# Minibinder design against an Achromobacter cupin domain-containing protein

The target was a cupin domain-containing protein from Achromobacter.

Target sequence: MKLIQDSDEVETSMQGIAHRTIASHRDGLTGLSVWHQKIAVGMATPDHWHECSEVIVCEQGRGRVESDEGSLRFSAGMSVAIPGCVVHQIFNDGQDTLVIRGILAASPVEVFHPDGEPLPLPWIS

Starting binder sequence: MKKIAEVAKKVMDGEIDPEEVRVAKPEEHKEIGPNAVEVEFDGEKFLVRRKGDAIKVYDVEEKMSATFLEEEELFEKALKALAER

In silico complex, binder last:
Amino acid sequence: MKLIQDSDEVETSMQGIAHRTIASHRDGLTGLSVWHQKIAVGMATPDHWHECSEVIVCEQGRGRVESDEGSLRFSAGMSVAIPGCVVHQIFNDGQDTLVIRGILAASPVEVFHPDGEPLPLPWIS
Amino acid sequence: MKKIAEVAKKVMDGEIDPEEVRVAKPEEHKEIGPNAVEVEFDGEKFLVRRKGDAIKVYDVEEKMSATFLEEEELFEKALKALAER
């Protein structure tokens, strides 16, 4: 067992997205990872998919998830459940920094562009 | 204003033709995805992709990307946020 302290996110090569992998296979987990991200106002993730399911927990701010299945708005205290293989994109169309915690049913997580080409992540997953 | 944001602004202002699409080779520019347009700005190459109300820009030289919302007020807030980093 490991005790893990949340720490400040690190700026990434995806400008406007700061990221910290809280827990992953590097901590001895299998089939589970936890990400913590800050997304700048007016910015978004790339559109992407992965085979694993994901829950996005909104800790601060508000935003929306766009997918082939439609659009969902969310704010602090809400969670979004995203089934595996659903193409999605997270937008910060709020007024302040969006803070989210991602719980993904895999480690490492392989991420793909909508056309199925690999999307290399700038962080350990 | 960073170059990546200036390229995004040119897309928003219609200085870059959104109907022109050049397919980026995935193994060369894996961060951008399909249907990208190659743009030269200030002697450097950028890849631009527009989908829905999102504009994605990839700086080929610096290997950095950004995804902006195509809405004037939100874009200006994004510029402020990036300038503070």

All structures and binding effects here were computed rather than measured, so experiments might show otherwise.

## Step 1

The predicted interaction between the target and the T67->A / L69->A / R85->K variant suffered badly, and the starting sequence remained the working design. On binder strand 4, T67 and L69 had made backbone hydrogen bonds to target A44 and G42, with L69 also nestled against target M43, F91 and D93. Binder R85 had formed a salt bridge with target E11. The variant had no reliable pose, but lysine keeps the positive charge, so the shortened strand side chains were the likelier cause.

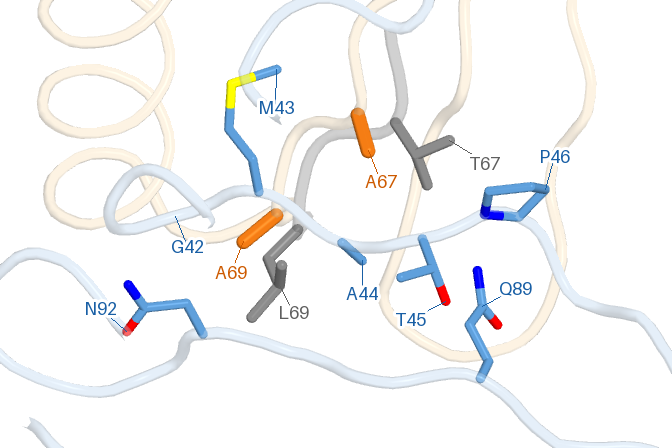
L69->A and T67->A overlaid on the earlier pose near target G42, M43 and A44, with old side chains gray, new ones orange and target residues blue. The close-ups each come from a single predicted structure, whose polar contacts are dashed; the text counts only contacts that most of the models share.

## Step 2

D53->L on the target: probable severe impairment, as modelled. Binder loop residue D53 had formed a salt bridge with target R64, and the variant could not be placed with confidence. Leucine is similar in size but uncharged, suggesting that this spot needed a partner for the arginine. D53 stayed.

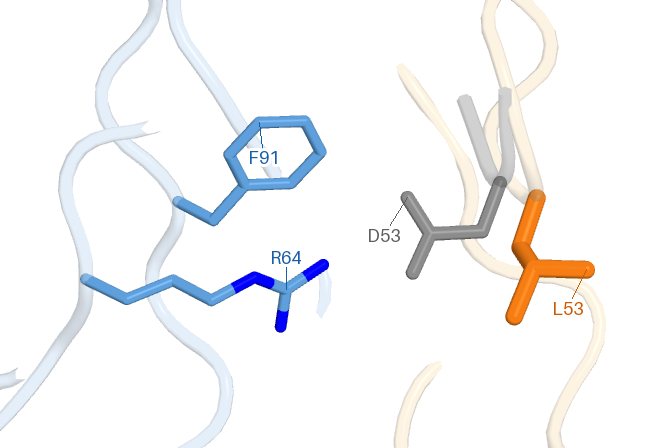
D53->L overlaid on the earlier pose, with target R64 and F91.

## Step 3

Flag on H29->K / L69->I: possible affinity gain in the prediction, and the variant became the working design. In binder helix 2, H29 had lacked a steady contact, while K29 grazed target H113. Binder I69 kept leucine's backbone bond and its packing against target G42, M43, F91 and D93. Isoleucine's branched side chain suits strands, which may have helped, but neither change was tried alone.

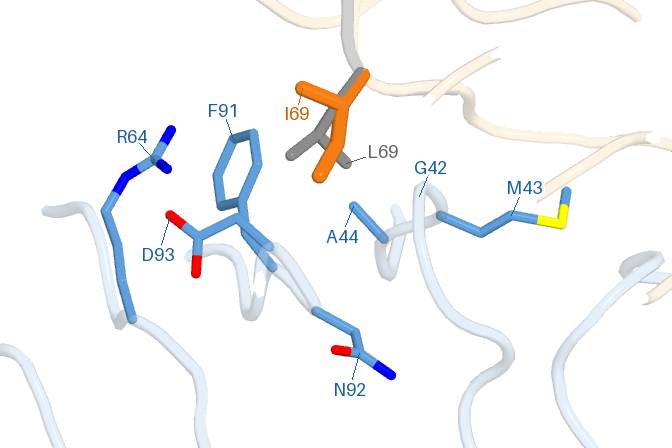
L69->I among target G42, M43, F91 and D93.

## Step 4

The predicted affinity conferred by S65->D / A66->K / A78->S trailed far behind that of the working design, and the changes were dropped. Binder S65 had made backbone bonds to target S13 and Q15, A66 had brushed target Q15 and M43, and A78 in helix 3 had rested against target G42 and M43. No dependable pose emerged. Added charge and polarity around the target's methionine may have been costly, as may aspartate's poor fit to strands.

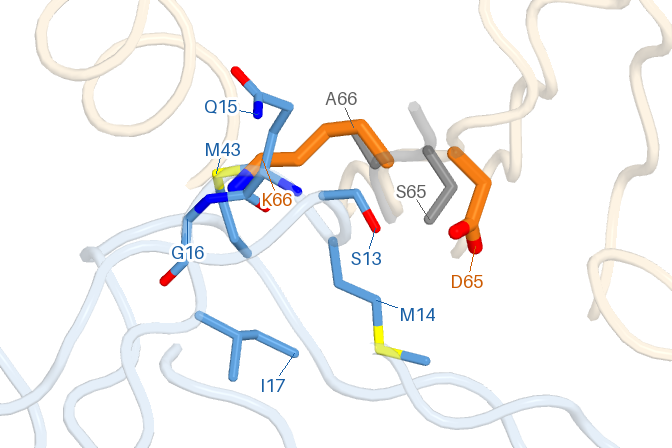
S65->D and A66->K overlaid on the earlier pose, near target S13, Q15 and M43.

## Step 5

The predicted interaction between the target and the K29->S / K63->N / T67->Q variant was essentially unaffected, so the working design stood. Binder positions 29 and 63 only skimmed target H113 and S13, before and after. Binder Q67 kept the backbone bond to target A44 and extended its packing from A44 and T45 to P46, while binder E31 met target P120. Position 67 apparently had room for a longer polar side chain.

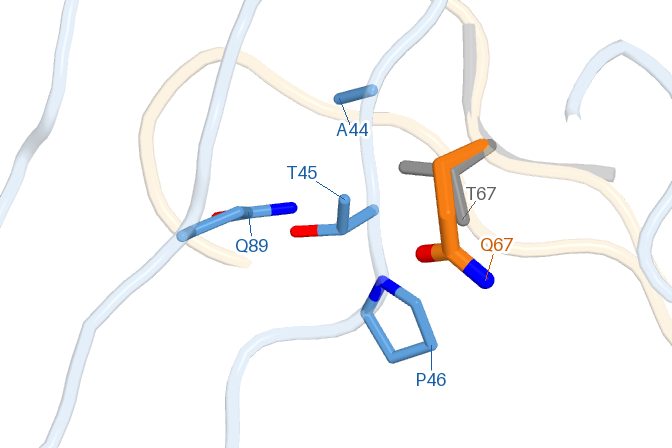
T67->Q beside target A44, T45 and P46.

## Step 6

V37->I on the target: probable improvement, as modelled, and it was carried forward. Neither residue at this position in binder strand 1 touched the target steadily, so contacts did not explain the gain. The extra carbon may have filled out the binder's own core.

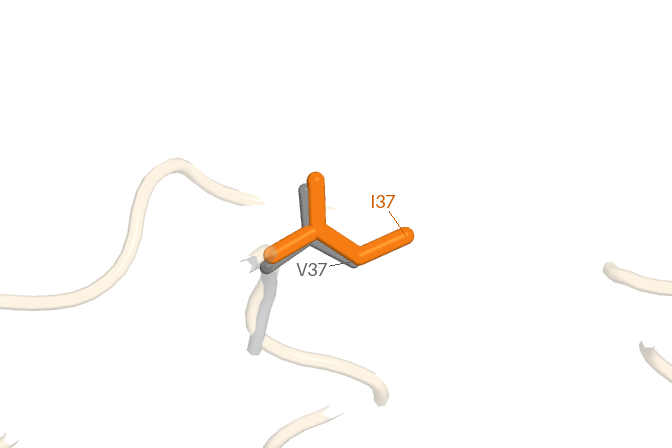
V37->I, with no target residue close enough to draw.

## Step 7

Flag on E31->F: possible affinity loss in the prediction, and the change was not kept. Glutamate and phenylalanine in binder helix 2 both made only glancing contact with target H113. The swap traded a charge for a hydrophobic ring without adding packing, but the contacts gave no clear reason for the loss.

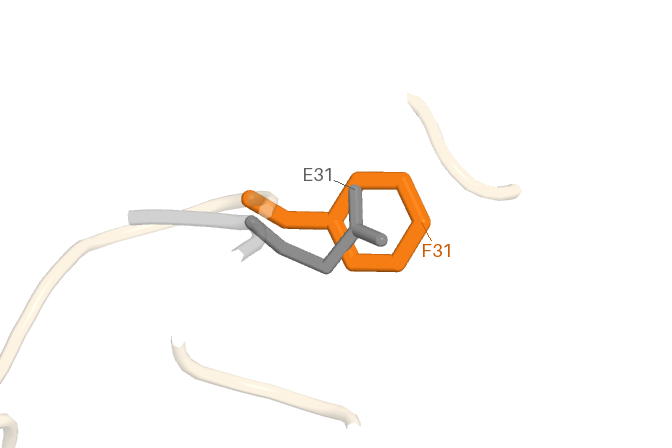
E31->F, with no target residue close enough to draw.

## Step 8

The predicted affinity conferred by K25->D / K56->L / E71->N exceeded that of the working design, and all three changes were adopted. Binder loop positions 25 and 71 had no steady target contact in either form. On binder strand 3, L56 lay against target P46 as the lysine had. An uncharged, hydrophobic side chain plausibly suited the proline ring better, though the loop changes could also have contributed.

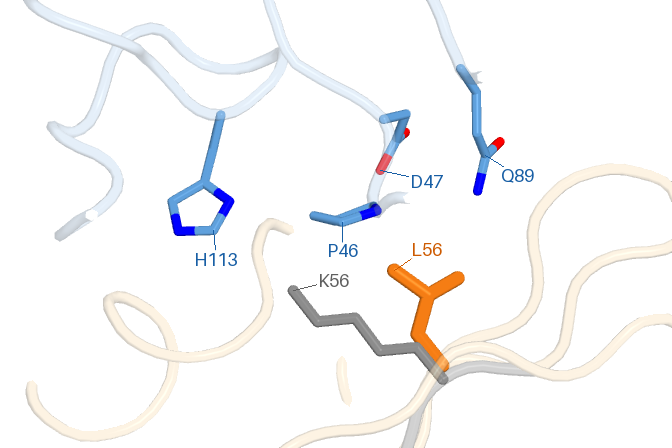
K56->L near target P46, D47, Q89 and H113.

## Step 9

The predicted interaction between the target and the T67->A / I69->A / R85->K variant suffered heavily, leaving the working design in place. Both alanines kept their backbone bonds, and binder K85 kept the salt bridge to target E11. However, binder A67 lost target T45, and A69 lost target M43, F91 and D93. Binder D53 gained contact with target F91 but sat near the like charge of target E66, and binder K51 pressed against target D47. Backbone pairing seemed insufficient without side-chain packing.

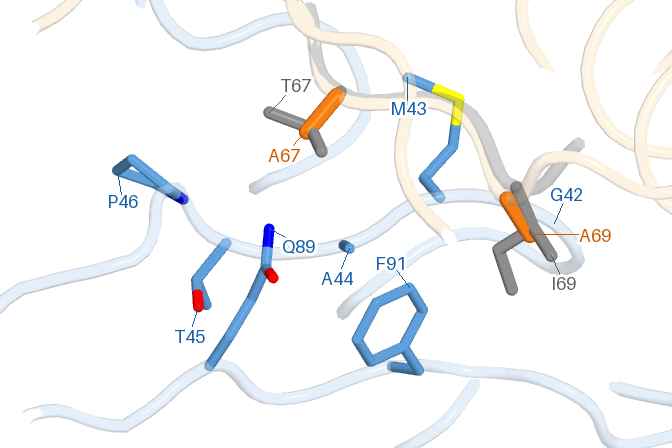
T67->A and I69->A near target G42, M43, A44, T45 and F91.

## Step 10

P34->H / F68->W / K77->F on the target: probable severe impairment, as modelled, and none was retained. Binder P34 had rested against target D115, F68 against target M43, and K77 against target V41. The variant gave no trustworthy pose. Each replacement brought a bulkier ring, so crowding was plausible, as was a loop loosened by the loss of proline.

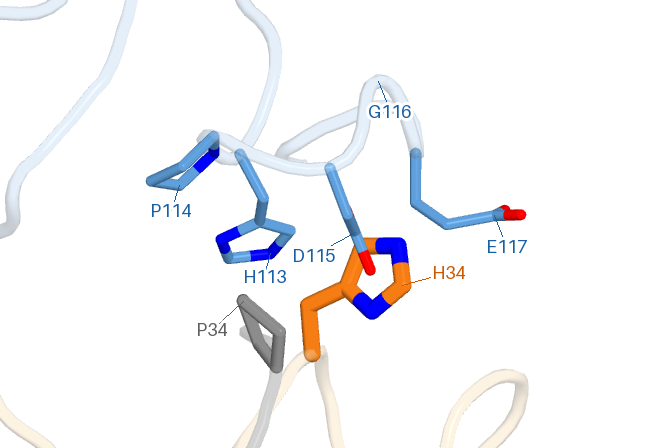
P34->H overlaid on the earlier pose, near target H113, P114 and D115.

## Step 11

Flag on S65->M / A66->L / F68->L: possible affinity loss in the prediction, so the working design stood. On strand 4, binder M65 kept the backbone bonds to target S13 and Q15 and reached target P46. Binder L66 touched target M43 where alanine had touched Q15, and L68 stayed against M43. Binder K51 also packed against target D47, and K77 hydrogen-bonded to target Q95. These added contacts did not explain the decline, though losing the aromatic ring beside methionine may have mattered.

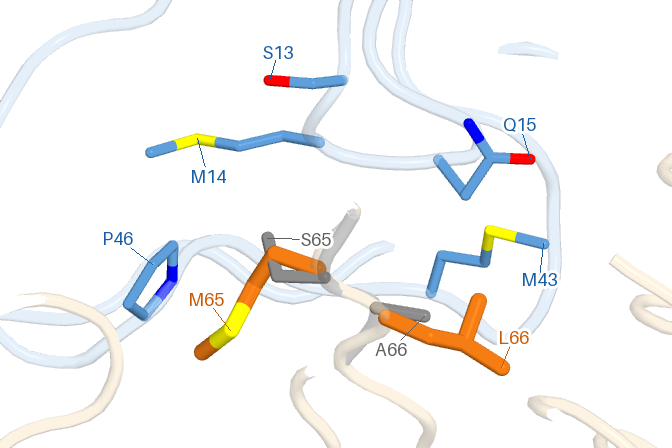
S65->M and A66->L near target S13, Q15, M43 and P46.

## Step 12

The predicted affinity conferred by R49->Q / R85->A roughly equalled that of the working design, which was retained. Binder Q49, on strand 2, lost the salt bridge to target D47, and the terminal A85 lost the one to target E11. Binder L56 also left target P46. These salt bridges appeared dispensable, perhaps because they were exposed to water and binder K51 now lay against target D47.

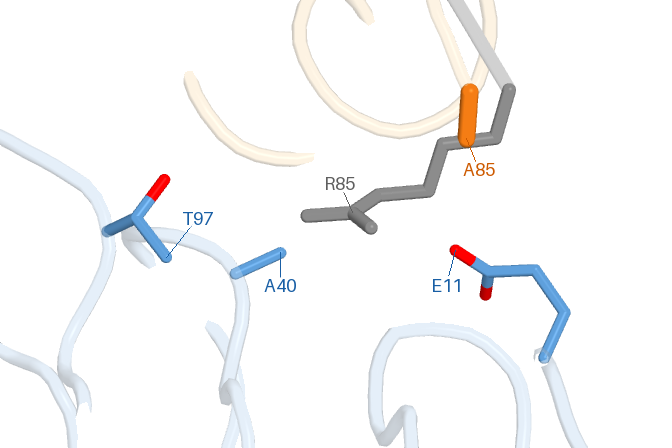
R85->A near target E11, A40 and T97.

## Step 13

The predicted interaction between the target and the P34->R / A54->G variant suffered greatly, and both changes were discarded. The pose shifted: binder R34 only grazed target D68 and V87, whereas proline had sat against target D115. On binder strand 3, G54 lost alanine's contact with target F91. Binder K30 lost its backbone bond to target H113, and L56 left target P46. Both changes add backbone flexibility, which may have unsettled the fit.

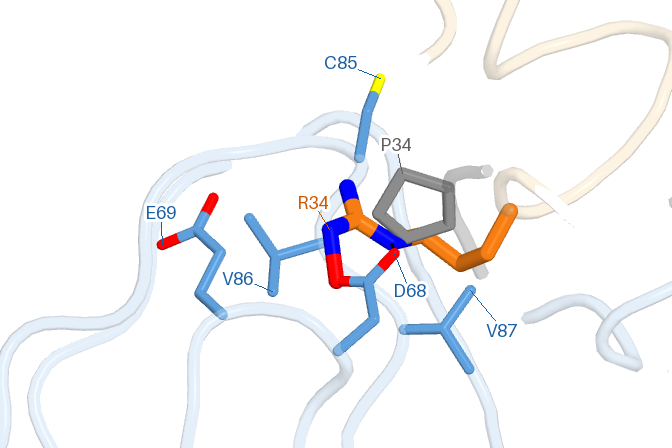
P34->R near target D68 and V87, with the old binder overlaid on the new pose.

## Step 14

A36->P on the target: probable wash, as modelled, so the working design kept alanine. This binder loop position made no steady target contact with either residue. The loop apparently accepted proline's rigidity without benefiting from it.

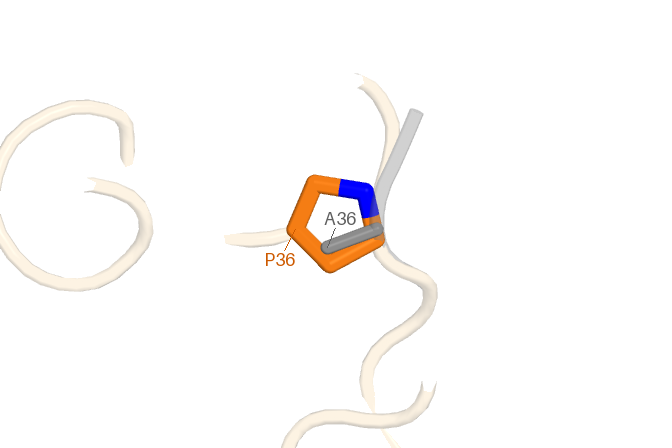
A36->P, with no target residue close enough to draw.

## Step 15

Flag on I16->L / E31->F / A36->P: possible affinity gain in the prediction, and this variant became the working design. Binder loop positions 16 and 36 made no steady target contact, and F31 again only brushed target H113, but binder P34 gained packing against target P114. Alone, E31->F had been unfavorable on an earlier design and A36->P neutral. The gain may have come from I16->L or from the combination reshaping the region around binder P34.

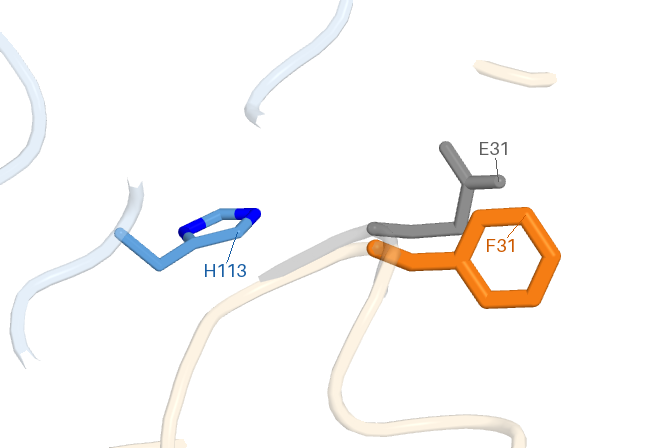
E31->F beside target H113.

## Step 16

The predicted affinity conferred by K29->R / I69->A / R85->Y trailed that of the working design, and the variant was set aside. Binder K29 had by now formed a salt bridge with target D115 and lain against target E117; arginine kept only the bridge. Binder A69 again lost target M43, F91 and D93, and Y85 lost target E11. Binder A78 gained a backbone bond to target V41 and K51 packed against target D47, while D53 neared the like-charged target E66. Given steps 9 and 12, position 69 was the likeliest cause.

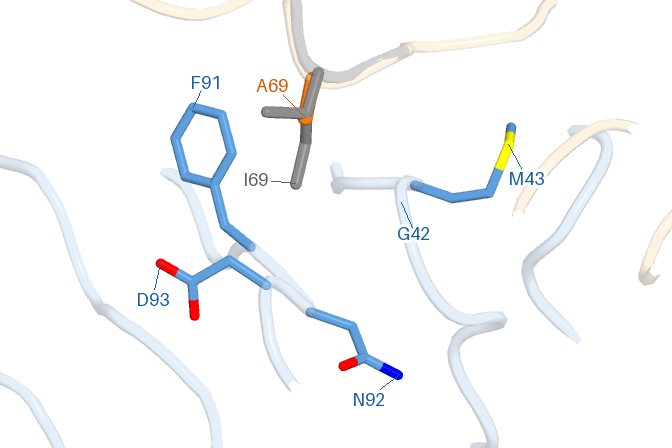
I69->A among target G42, M43, F91 and D93.

## Step 17

The predicted interaction between the target and the S65->N / A66->Y / I69->Y variant suffered sharply, and the changes were dropped. These strand 4 positions had held the binder against target S13, Q15 and the G42/M43/F91 patch, and the variant had no convincing pose. Tyrosine may have been too large at position 66 or 69, and asparagine generally suits strands poorly.

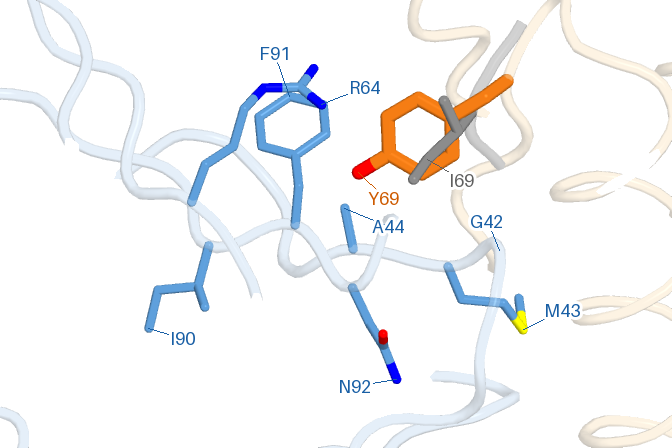
I69->Y overlaid on the earlier pose, near target G42, M43, R64 and F91.

## Step 18

K29->Y / I32->L / R49->S on the target: probable impairment, as modelled, so the working design stood. Binder Y29 lost target D115 and E117, L32 lost a faint contact with target H113, and S49 lost the bridge to target D47. Binder F31 gained a backbone bond to target H113 and packing against H113 and E117, but K30 lost its bond to H113 and P34 left target P114 and D115. Since R49 had been replaceable in step 12, the rearrangement along this target loop was the likelier cause.

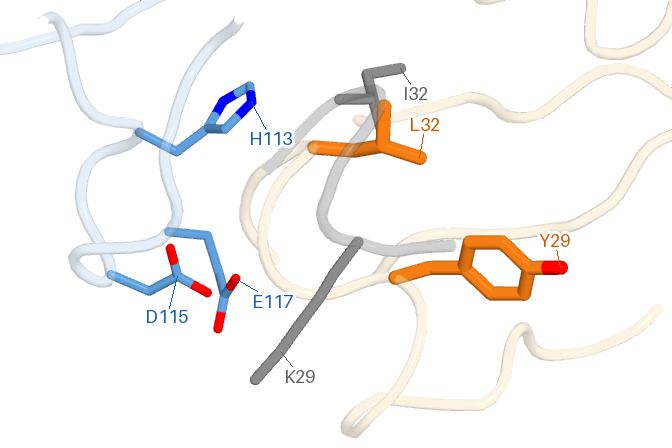
K29->Y and I32->L near target H113, D115 and E117.

## The final design and what the target wants

The best design came from step 15. It had a confidently modelled interface and was predicted to bind far better than the start, carrying I16->L / K25->D / H29->K / E31->F / A36->P / V37->I / K56->L / L69->I / E71->N.

Final binder sequence: MKKIAEVAKKVMDGELDPEEVRVADPEEKKFIGPNPIEVEFDGEKFLVRRKGDAILVYDVEEKMSATFIENEELFEKALKALAER

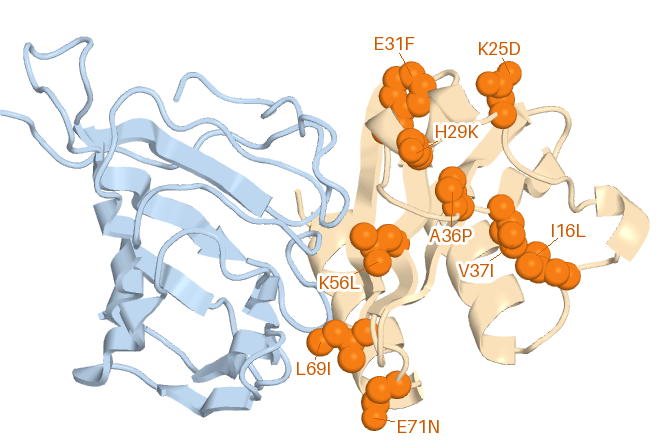
The final complex, with the target pale blue, the binder pale orange and side chains that differ from the start as orange spheres.

The predictions favored a binder strand, positions 65 to 69, whose backbone bonded to target S13, Q15, G42 and A44. Position 69 did best with a medium-sized aliphatic side chain, isoleucine or leucine, against target M43 and F91. Position 67 accepted threonine or glutamine. Small S65 and A66 went with the better designs, as did F68, A78 and L82 around target M43.

Beside that strand, the predictions favored aspartate at binder position 53 facing target R64, alanine at 54 against target F91 and leucine at 56 against target P46. Binder K29, the K30 backbone and P34 held the target loop from H113 to E117, while the salt bridges from binder R49 and R85 appeared optional.

The clearest change to avoid was leucine in place of the charge at binder position 53. Alanine or tyrosine at 69, charged or bulky residues at 65 and 66, and replacements for P34 also appeared only in variants with weaker predicted binding, though always alongside other changes.